# Interface mutations in a nanobody designed against a Fis-like protein

Target, a putative Fis-like DNA-binding protein from Betaproteobacteria: MKTIPIAESVRANLQKYLDDLQGIPPTNLHAMLMAAVEKPLLEFVLERTGNNQSLASQWLGIHRNTLRKKMQEQDLLL

Starting nanobody: QVQLVESGGGLVQPGGSLRLSCAASRSIRGVIEAGWYRQAPGKERESVASHIIRSSTYYADSVKGRFTISRDNAKNTVYLQMNSLKPEDTAVYYCTTLRSLYSPLSWGQGTQVTVSS

Structure prediction before any mutation:
């Protein structure tokens, strides 16, 4: 099984995003990347905790209300 | 694969307003980025506005204070409200969405905005 260093993954996905912009300069890379990586983080922890938000918030090191807000924003609530 | 269809363009006098709509073929809930770009005749396509979910909104300096990007998840639609329009705003306007890092950036086909006396 092969793992990919996070730095390599970030570089590859950013290059793909730049390719999709077809030469137009990007304008919001920092915010875009942070939002884009947060979603799989939340999905991973929710999967491993059986959608237990209290336990997931403990794993993530954030307050439950904060987790719930992030889930709403990322379309991860029912 | 999401399809985007822009509408609301047209001919308007300087100082006027238009609201562009971008209807998406799939739910836009959770979309990471929604954006508007424009291309004037003889110029390169440029960013106009970009909204990142739960985060910052970018506006090009030339449109700040006049244009507002928004979205309505219930209607699967992204909007660009354009006020105080100038002849320099004449262009084809394109909407975009990015659902995730591993998804391609989606582009609409464009809608023409013409600001002229």
């Amino acid at each position: 099984m092969k793992t990919i260093p996070i730095a390599e993954s970030v570089r590859a996905n950013l290059q793909k995003y730049l390719d999709d912009l077809q030469g137009i300069p990007p304008t919001n890379l920092h915010a875009m990347l942070m939002a884009a990586v947060e979603k799989p983080l939340l999905e991973f922890v929710l999967e491993r905790t059986g959608n237990n938000q209290s336990l997931a918030s403990q794993w993530l090191g954030i307050h439950r209300n904060t987790l719930r807000k992030k889930m709403q924003e990322q379309d991860l609530l029912l | 694969q999401v399809q985007l269809v822009e509408s609301g363009g047209g001919l308007v006098q300087p100082g006027g307003s238009l609201r562009l709509s971008c209807a998406a073929s799939r739910s836009i809930r959770g979309v990471i980025e929604a954006g508007w770009y424009r291309q004037a005749p003889g110029k390169e396509r440029e960013s106009v506005a970009s909204h990142i979910i739960r985060s910052s909104t970018y506006y090009a300096d030339s449109v700040k204070g006049r244009f507002t990007i928004s979205r309505d998840n219930a209607k699967n639609t992204v909007y660009l409200q354009m006020n105080s329009l100038k002849p320099e705003d004449t262009a084809v306007y394109y909407c975009t969405t990015l659902r995730s890092l591993y998804s391609p950036l989606s582009w609409g086909q464009g809608t023409q905005v013409t600001v002229s006396s």

The site combined a hydrophobic helical surface (target Tyr17, Leu21, Ala31, Met32, Ala35 and Ala36) with a polar loop (target Thr27 and Asn28) and acidic residues (target Glu38, Glu73 and Asp75). All three binder CDR loops and part of the framework contacted it. Numbering is sequential along each chain, and residues not marked as the target's are the binder's.

All structures and outcomes were computed, not measured, and real binding may differ.

## CDR2 and CDR1 at the alanine-rich helix

Introducing arginine in place of Ser55 raised predicted binding. In CDR2, serine had only grazed target Ala31, whereas arginine lay along target Ala31, Met34 and Ala35 and formed a salt bridge with target Glu38. Its length and charge probably suited this mixed surface. The mutation was carried forward.

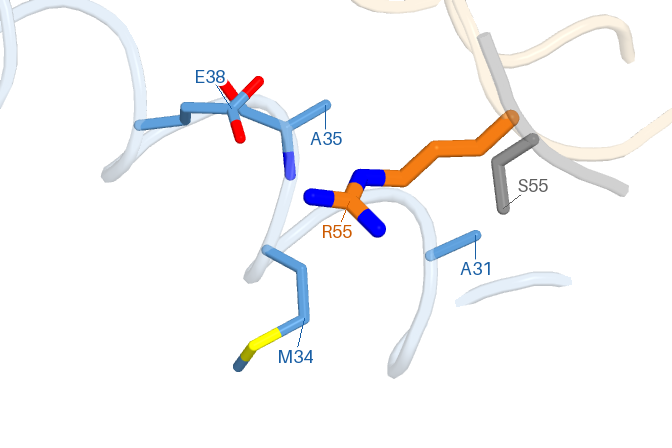
Arginine (orange) in place of Ser55 (gray), with target Ala31, Met34, Ala35 and Glu38 in blue. Each close-up shows one of several predicted models, with close polar atoms joined by dashes; the text follows the consensus of the predictions, so the two can differ.

For this binder, glycine in place of Ile32 greatly hindered modelled binding. The CDR1 isoleucine had rested against target Ala36, while glycine made no lasting contact. Removing the side chain probably uncovered hydrophobic surface and loosened the loop.

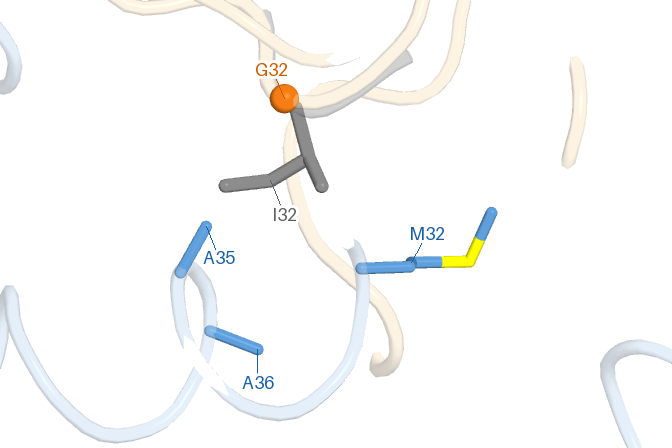
Glycine in place of Ile32, with target Met32, Ala35 and Ala36.

## CDR3 along the helix bearing target Tyr17

With aspartate in place of Tyr102, predicted binding was roughly preserved. Both residues only brushed target Asn13 and Lys16, suggesting that this side chain contributed little. Tyrosine was retained.

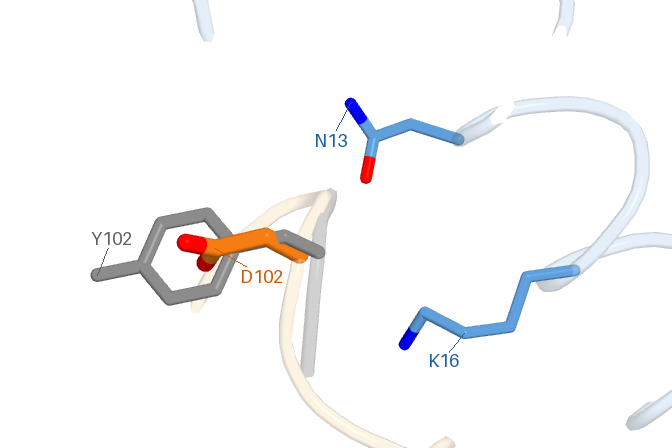
Aspartate in place of Tyr102, with target Asn13 and Lys16.

For the candidate with isoleucine in place of Leu98, computed affinity fell far below that of the best design so far. Leucine had fitted against target Tyr17 and Met32, but the mutant could not be placed reliably. Branching nearer the backbone may have spoiled the fit, although no dependable contacts showed this.

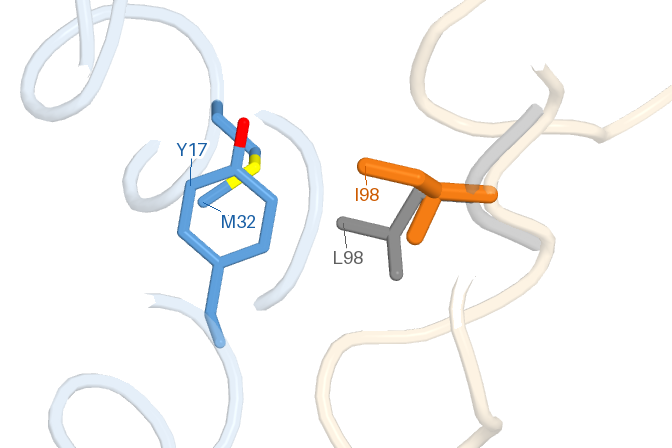
Isoleucine in place of Leu98, with target Tyr17 and Met32.

## CDR2 between the polar loop and the acidic patch

In terms of predicted binding, glutamate in place of Tyr58 was detrimental. The ring had leaned on target Thr27, which glutamate scarcely reached. A flexible, charged side chain was probably a poor substitute for that broad surface.

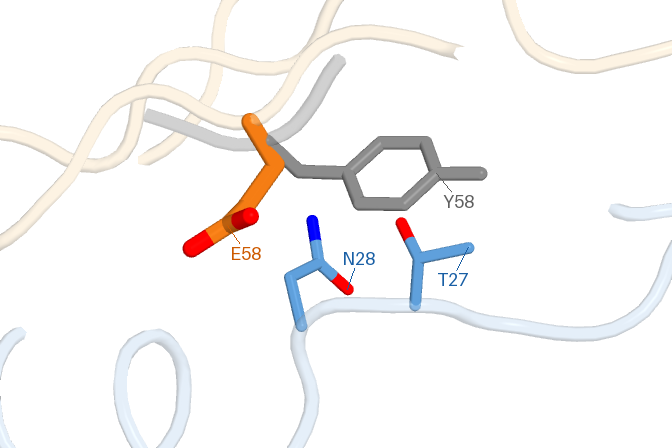
Glutamate in place of Tyr58, with target Thr27 and Asn28.

With histidine in place of Arg55, expected affinity decreased relative to the best design so far. Histidine still met target Ala31 but lost target Met34, Ala35 and the salt bridge to target Glu38, consistent with its shorter, mostly uncharged side chain. A new salt bridge from Arg54 to target Glu73 apparently did not compensate.

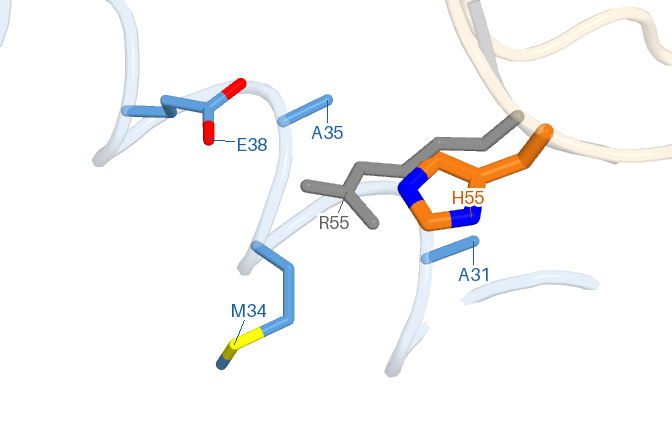
Histidine in place of Arg55, with target Ala31, Met34, Ala35 and Glu38.

Introducing methionine in place of Ile52 sharply lowered predicted binding. Methionine kept contact with target Ala31 and Met32 but not target Asn28, and Arg55 came away from target Ala31 and Met34. The compact, branched isoleucine may have seated the surrounding loop better.

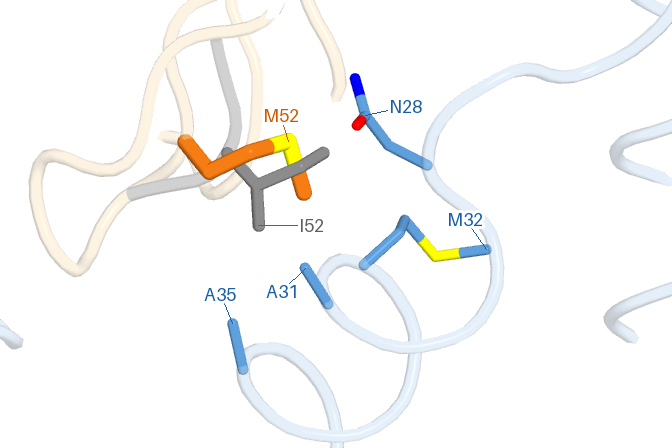
Methionine in place of Ile52, with target Asn28, Ala31, Met32 and Ala35.

For this binder, leucine in place of Ile53 was about neutral for modelled binding. Isoleucine had only skimmed target Ala35, whereas leucine settled against target Ala35 and Gln74. Neighbouring contacts shifted both ways, perhaps cancelling any gain, and isoleucine was kept.

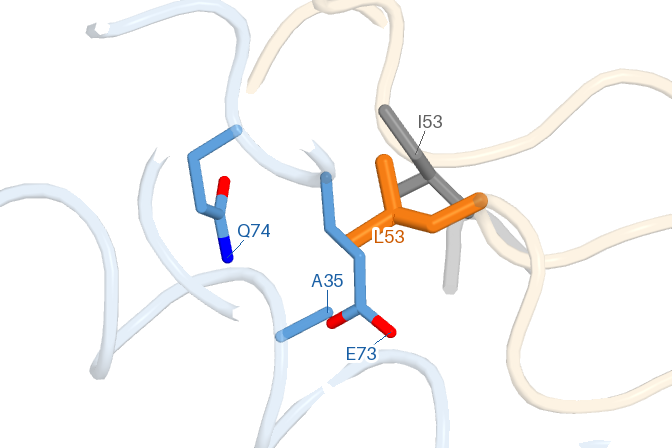
Leucine in place of Ile53, with target Ala35, Glu73 and Gln74.

## The surface around target Met32

With isoleucine in place of Glu33 in CDR1, predicted binding was diminished. A hydrogen bond to target Tyr17 gave way to nonpolar contacts with target Tyr17 and Met32. Meanwhile, Ile52 lost target Met32, and Ser50 and Ser56 lost hydrogen bonds to target Asn28, suggesting that CDR2 had been disturbed.

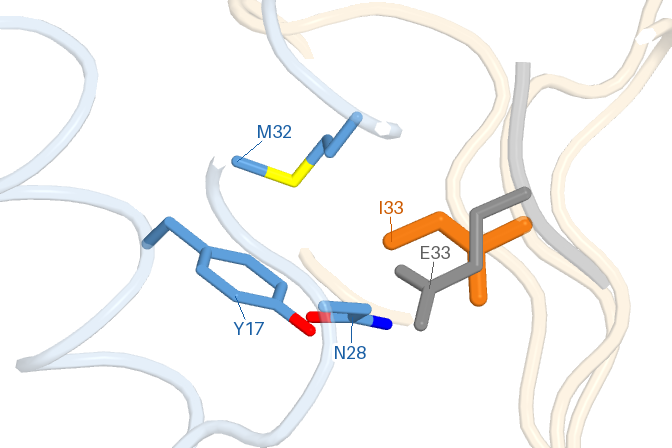
Isoleucine in place of Glu33, with target Tyr17, Asn28 and Met32.

For the candidate with aspartate in place of Leu98, computed affinity fell steeply. No trustworthy binding geometry emerged, so the new contacts were unknown. A short, charged side chain would plausibly be costly where leucine had covered target Tyr17 and Met32.

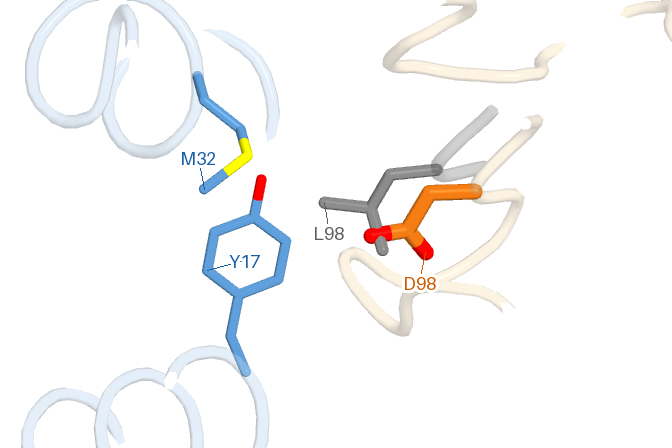
Aspartate in place of Leu98, with target Tyr17 and Met32.

In terms of predicted binding, arginine in place of Leu98 was severely detrimental. The arrangement of the complex was again uncertain. Since both charges and an isomer of leucine had fared badly, the surface at target Tyr17 and Met32 appeared to demand a particular shape as well as hydrophobicity.

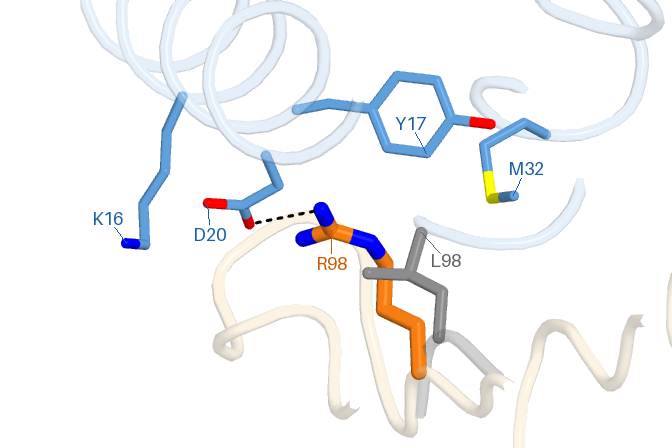
Arginine in place of Leu98, with target Lys16, Tyr17, Asp20 and Met32.

With leucine in place of Ile32, expected affinity increased relative to the best design so far. Contact spread from target Ala36 to include target Met32 and Ala35, although Glu33 and Trp107 lost hydrogen bonds. Together with the glycine result, this suggested a benefit from fuller nonpolar coverage of the helix. Leu32 was carried forward with Arg55.

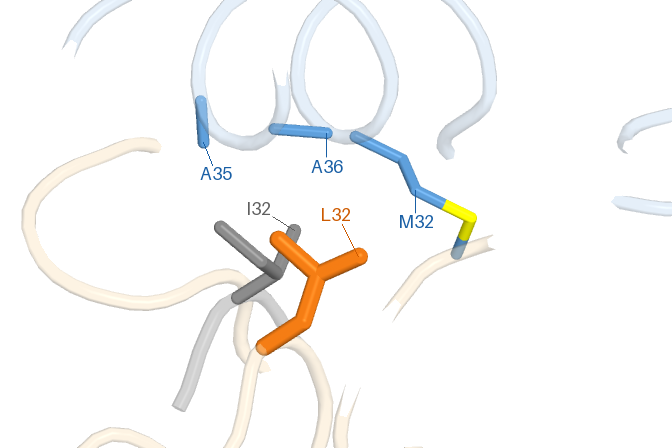
Leucine in place of Ile32, with target Met32, Ala35 and Ala36.

## Polar side chains of CDR1 and CDR2

Introducing lysine in place of Arg54 left predicted binding essentially intact. Arginine had contacted target Glu73 and Gln74 and formed a salt bridge with target Asp75, which lysine hardly reached. New contacts from Arg29 and Gly30 to that aspartate may have offset the loss. Arginine was retained.

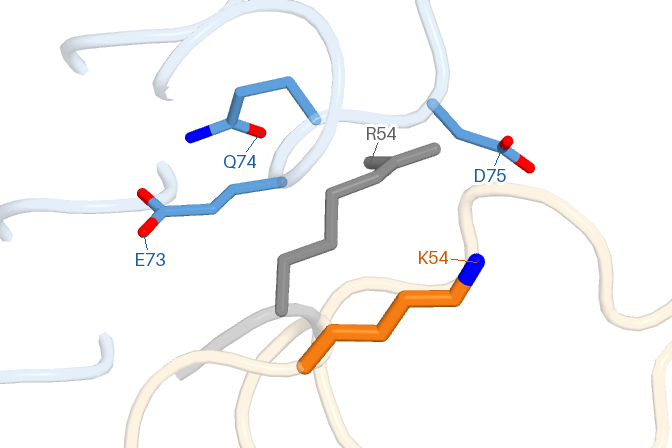
Lysine in place of Arg54, with target Glu73, Gln74 and Asp75.

For the binder now carrying Leu32, isoleucine in place of Glu33 hindered modelled binding. Glutamate had touched target Met32, and isoleucine added target Tyr17. Glutamate's hydrogen bond was already absent and could not explain the decline. As before, Ser50 and Ser56 lost their bonds to target Asn28, and this time Leu98 lost target Met32, again suggesting a cost to neighbours.

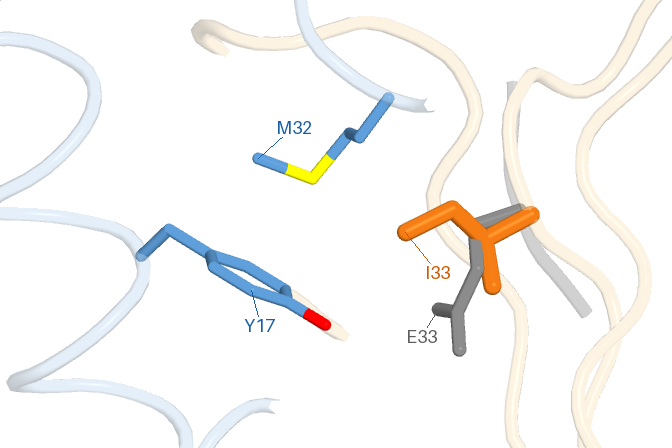
Isoleucine in place of Glu33, with target Tyr17 and Met32.

With arginine in place of Ser50 in CDR2, predicted binding was enhanced. A hydrogen bond from the serine backbone to target Asn28 was exchanged for bonds to the backbone and side chain of target Thr27. Arginine's reach and hydrogen-bond donors probably suited this polar loop. Elsewhere, CDR1 gained contacts with target Lys39, Asp75 and Leu77 while releasing target Met32. The mutation was carried forward.

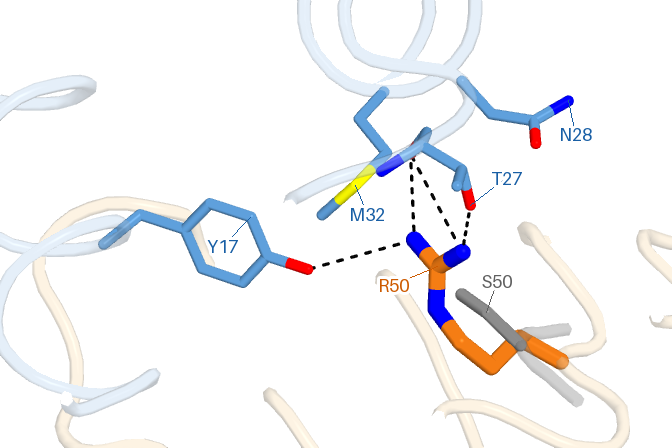
Arginine in place of Ser50, with target Tyr17, Thr27, Asn28 and Met32.

## CDR1 and CDR3 at the edges of the site

For the candidate with tryptophan in place of Gly30, computed affinity fell far below that of the best design so far. The glycine backbone had hydrogen-bonded to target Lys39 and Asp75. Tryptophan instead lay against target Gln74 and Asp75, and Arg29 lost its bond to target Leu77. The bulky ring probably prevented a close approach by the CDR1 backbone.

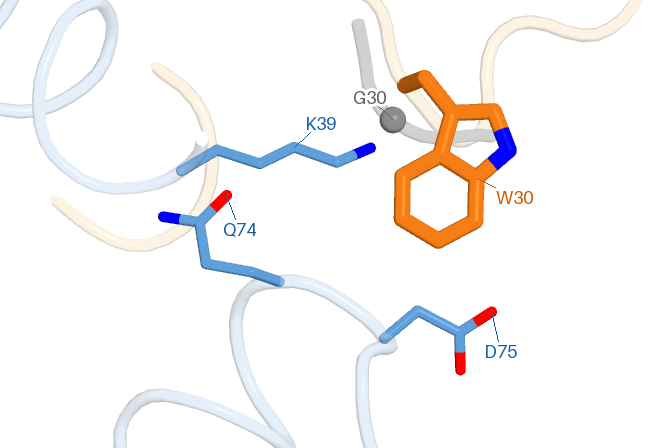
Tryptophan in place of Gly30, with target Lys39, Gln74 and Asp75.

In terms of predicted binding, aspartate in place of Tyr102 was about neutral in the updated design. Either residue bonded to target Asn13 through its backbone, which may explain why the side chain mattered little. The mutation was not adopted.

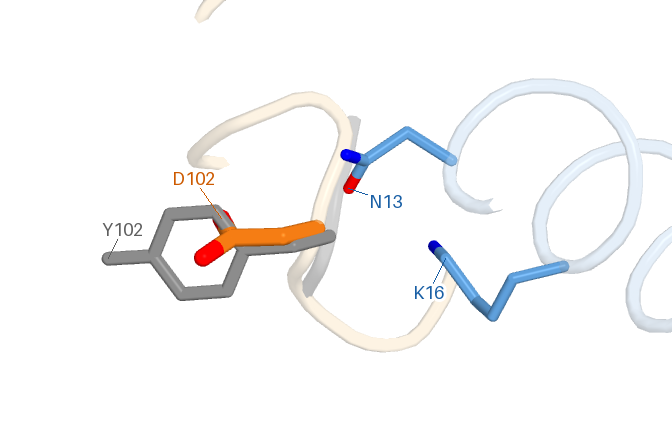
Aspartate in place of Tyr102, with target Asn13 and Lys16.

With serine in place of Arg29, expected affinity roughly matched that of the best design so far. A salt bridge to target Asp75 and a hydrogen bond to the backbone of target Leu77 were reduced to a glancing contact with the aspartate. The contacts did not explain this tolerance. Arginine was kept.

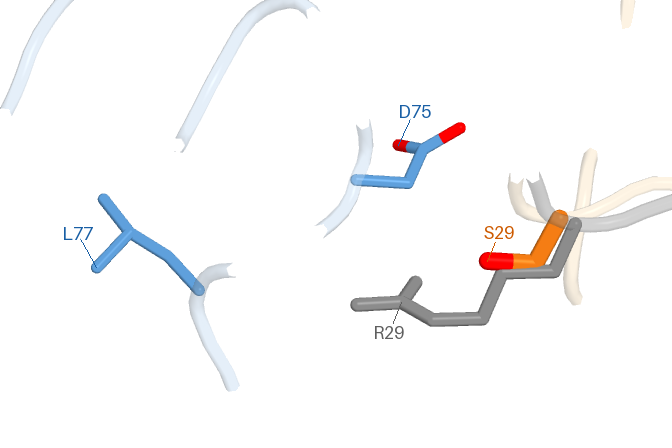
Serine in place of Arg29, with target Asp75 and Leu77.

## The whole interface

The best design overall carried leucine in place of Ile32 and arginine in place of both Ser50 and Ser55. It was predicted to bind far better than the starting nanobody, with a confidently modelled interface.

Its sequence: QVQLVESGGGLVQPGGSLRLSCAASRSIRGVLEAGWYRQAPGKERESVARHIIRRSTYYADSVKGRFTISRDNAKNTVYLQMNSLKPEDTAVYYCTTLRSLYSPLSWGQGTQVTVSS

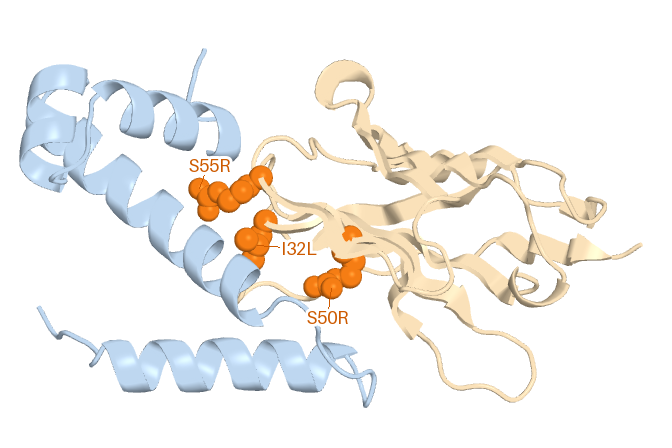
The final complex, with the target pale blue, the binder pale orange and the mutated Leu32, Arg50 and Arg55 side chains as orange spheres.

The predictions favored precisely shaped hydrophobic side chains on the helices: Leu98 against target Tyr17, Ile52 against target Ala31 and Met32, and Leu32 against target Ala35 and Ala36. Framework Tyr37, Arg45 and Trp107 covered target Ile24 but were never varied.

Around this core, they favored a long hydrogen-bond donor at binder position 50 and an aromatic ring at 58, both facing target Thr27. They also favored a long cation at 55, which ultimately paired with target Glu38 and Glu73. Binder positions 29, 53, 54 and 102 tolerated the substitutions tried.

The predictions disfavored replacing Leu98, removing the side chain at 32, adding bulk at Gly30, and introducing methionine at 52, isoleucine at 33, histidine at 55 or glutamate at 58.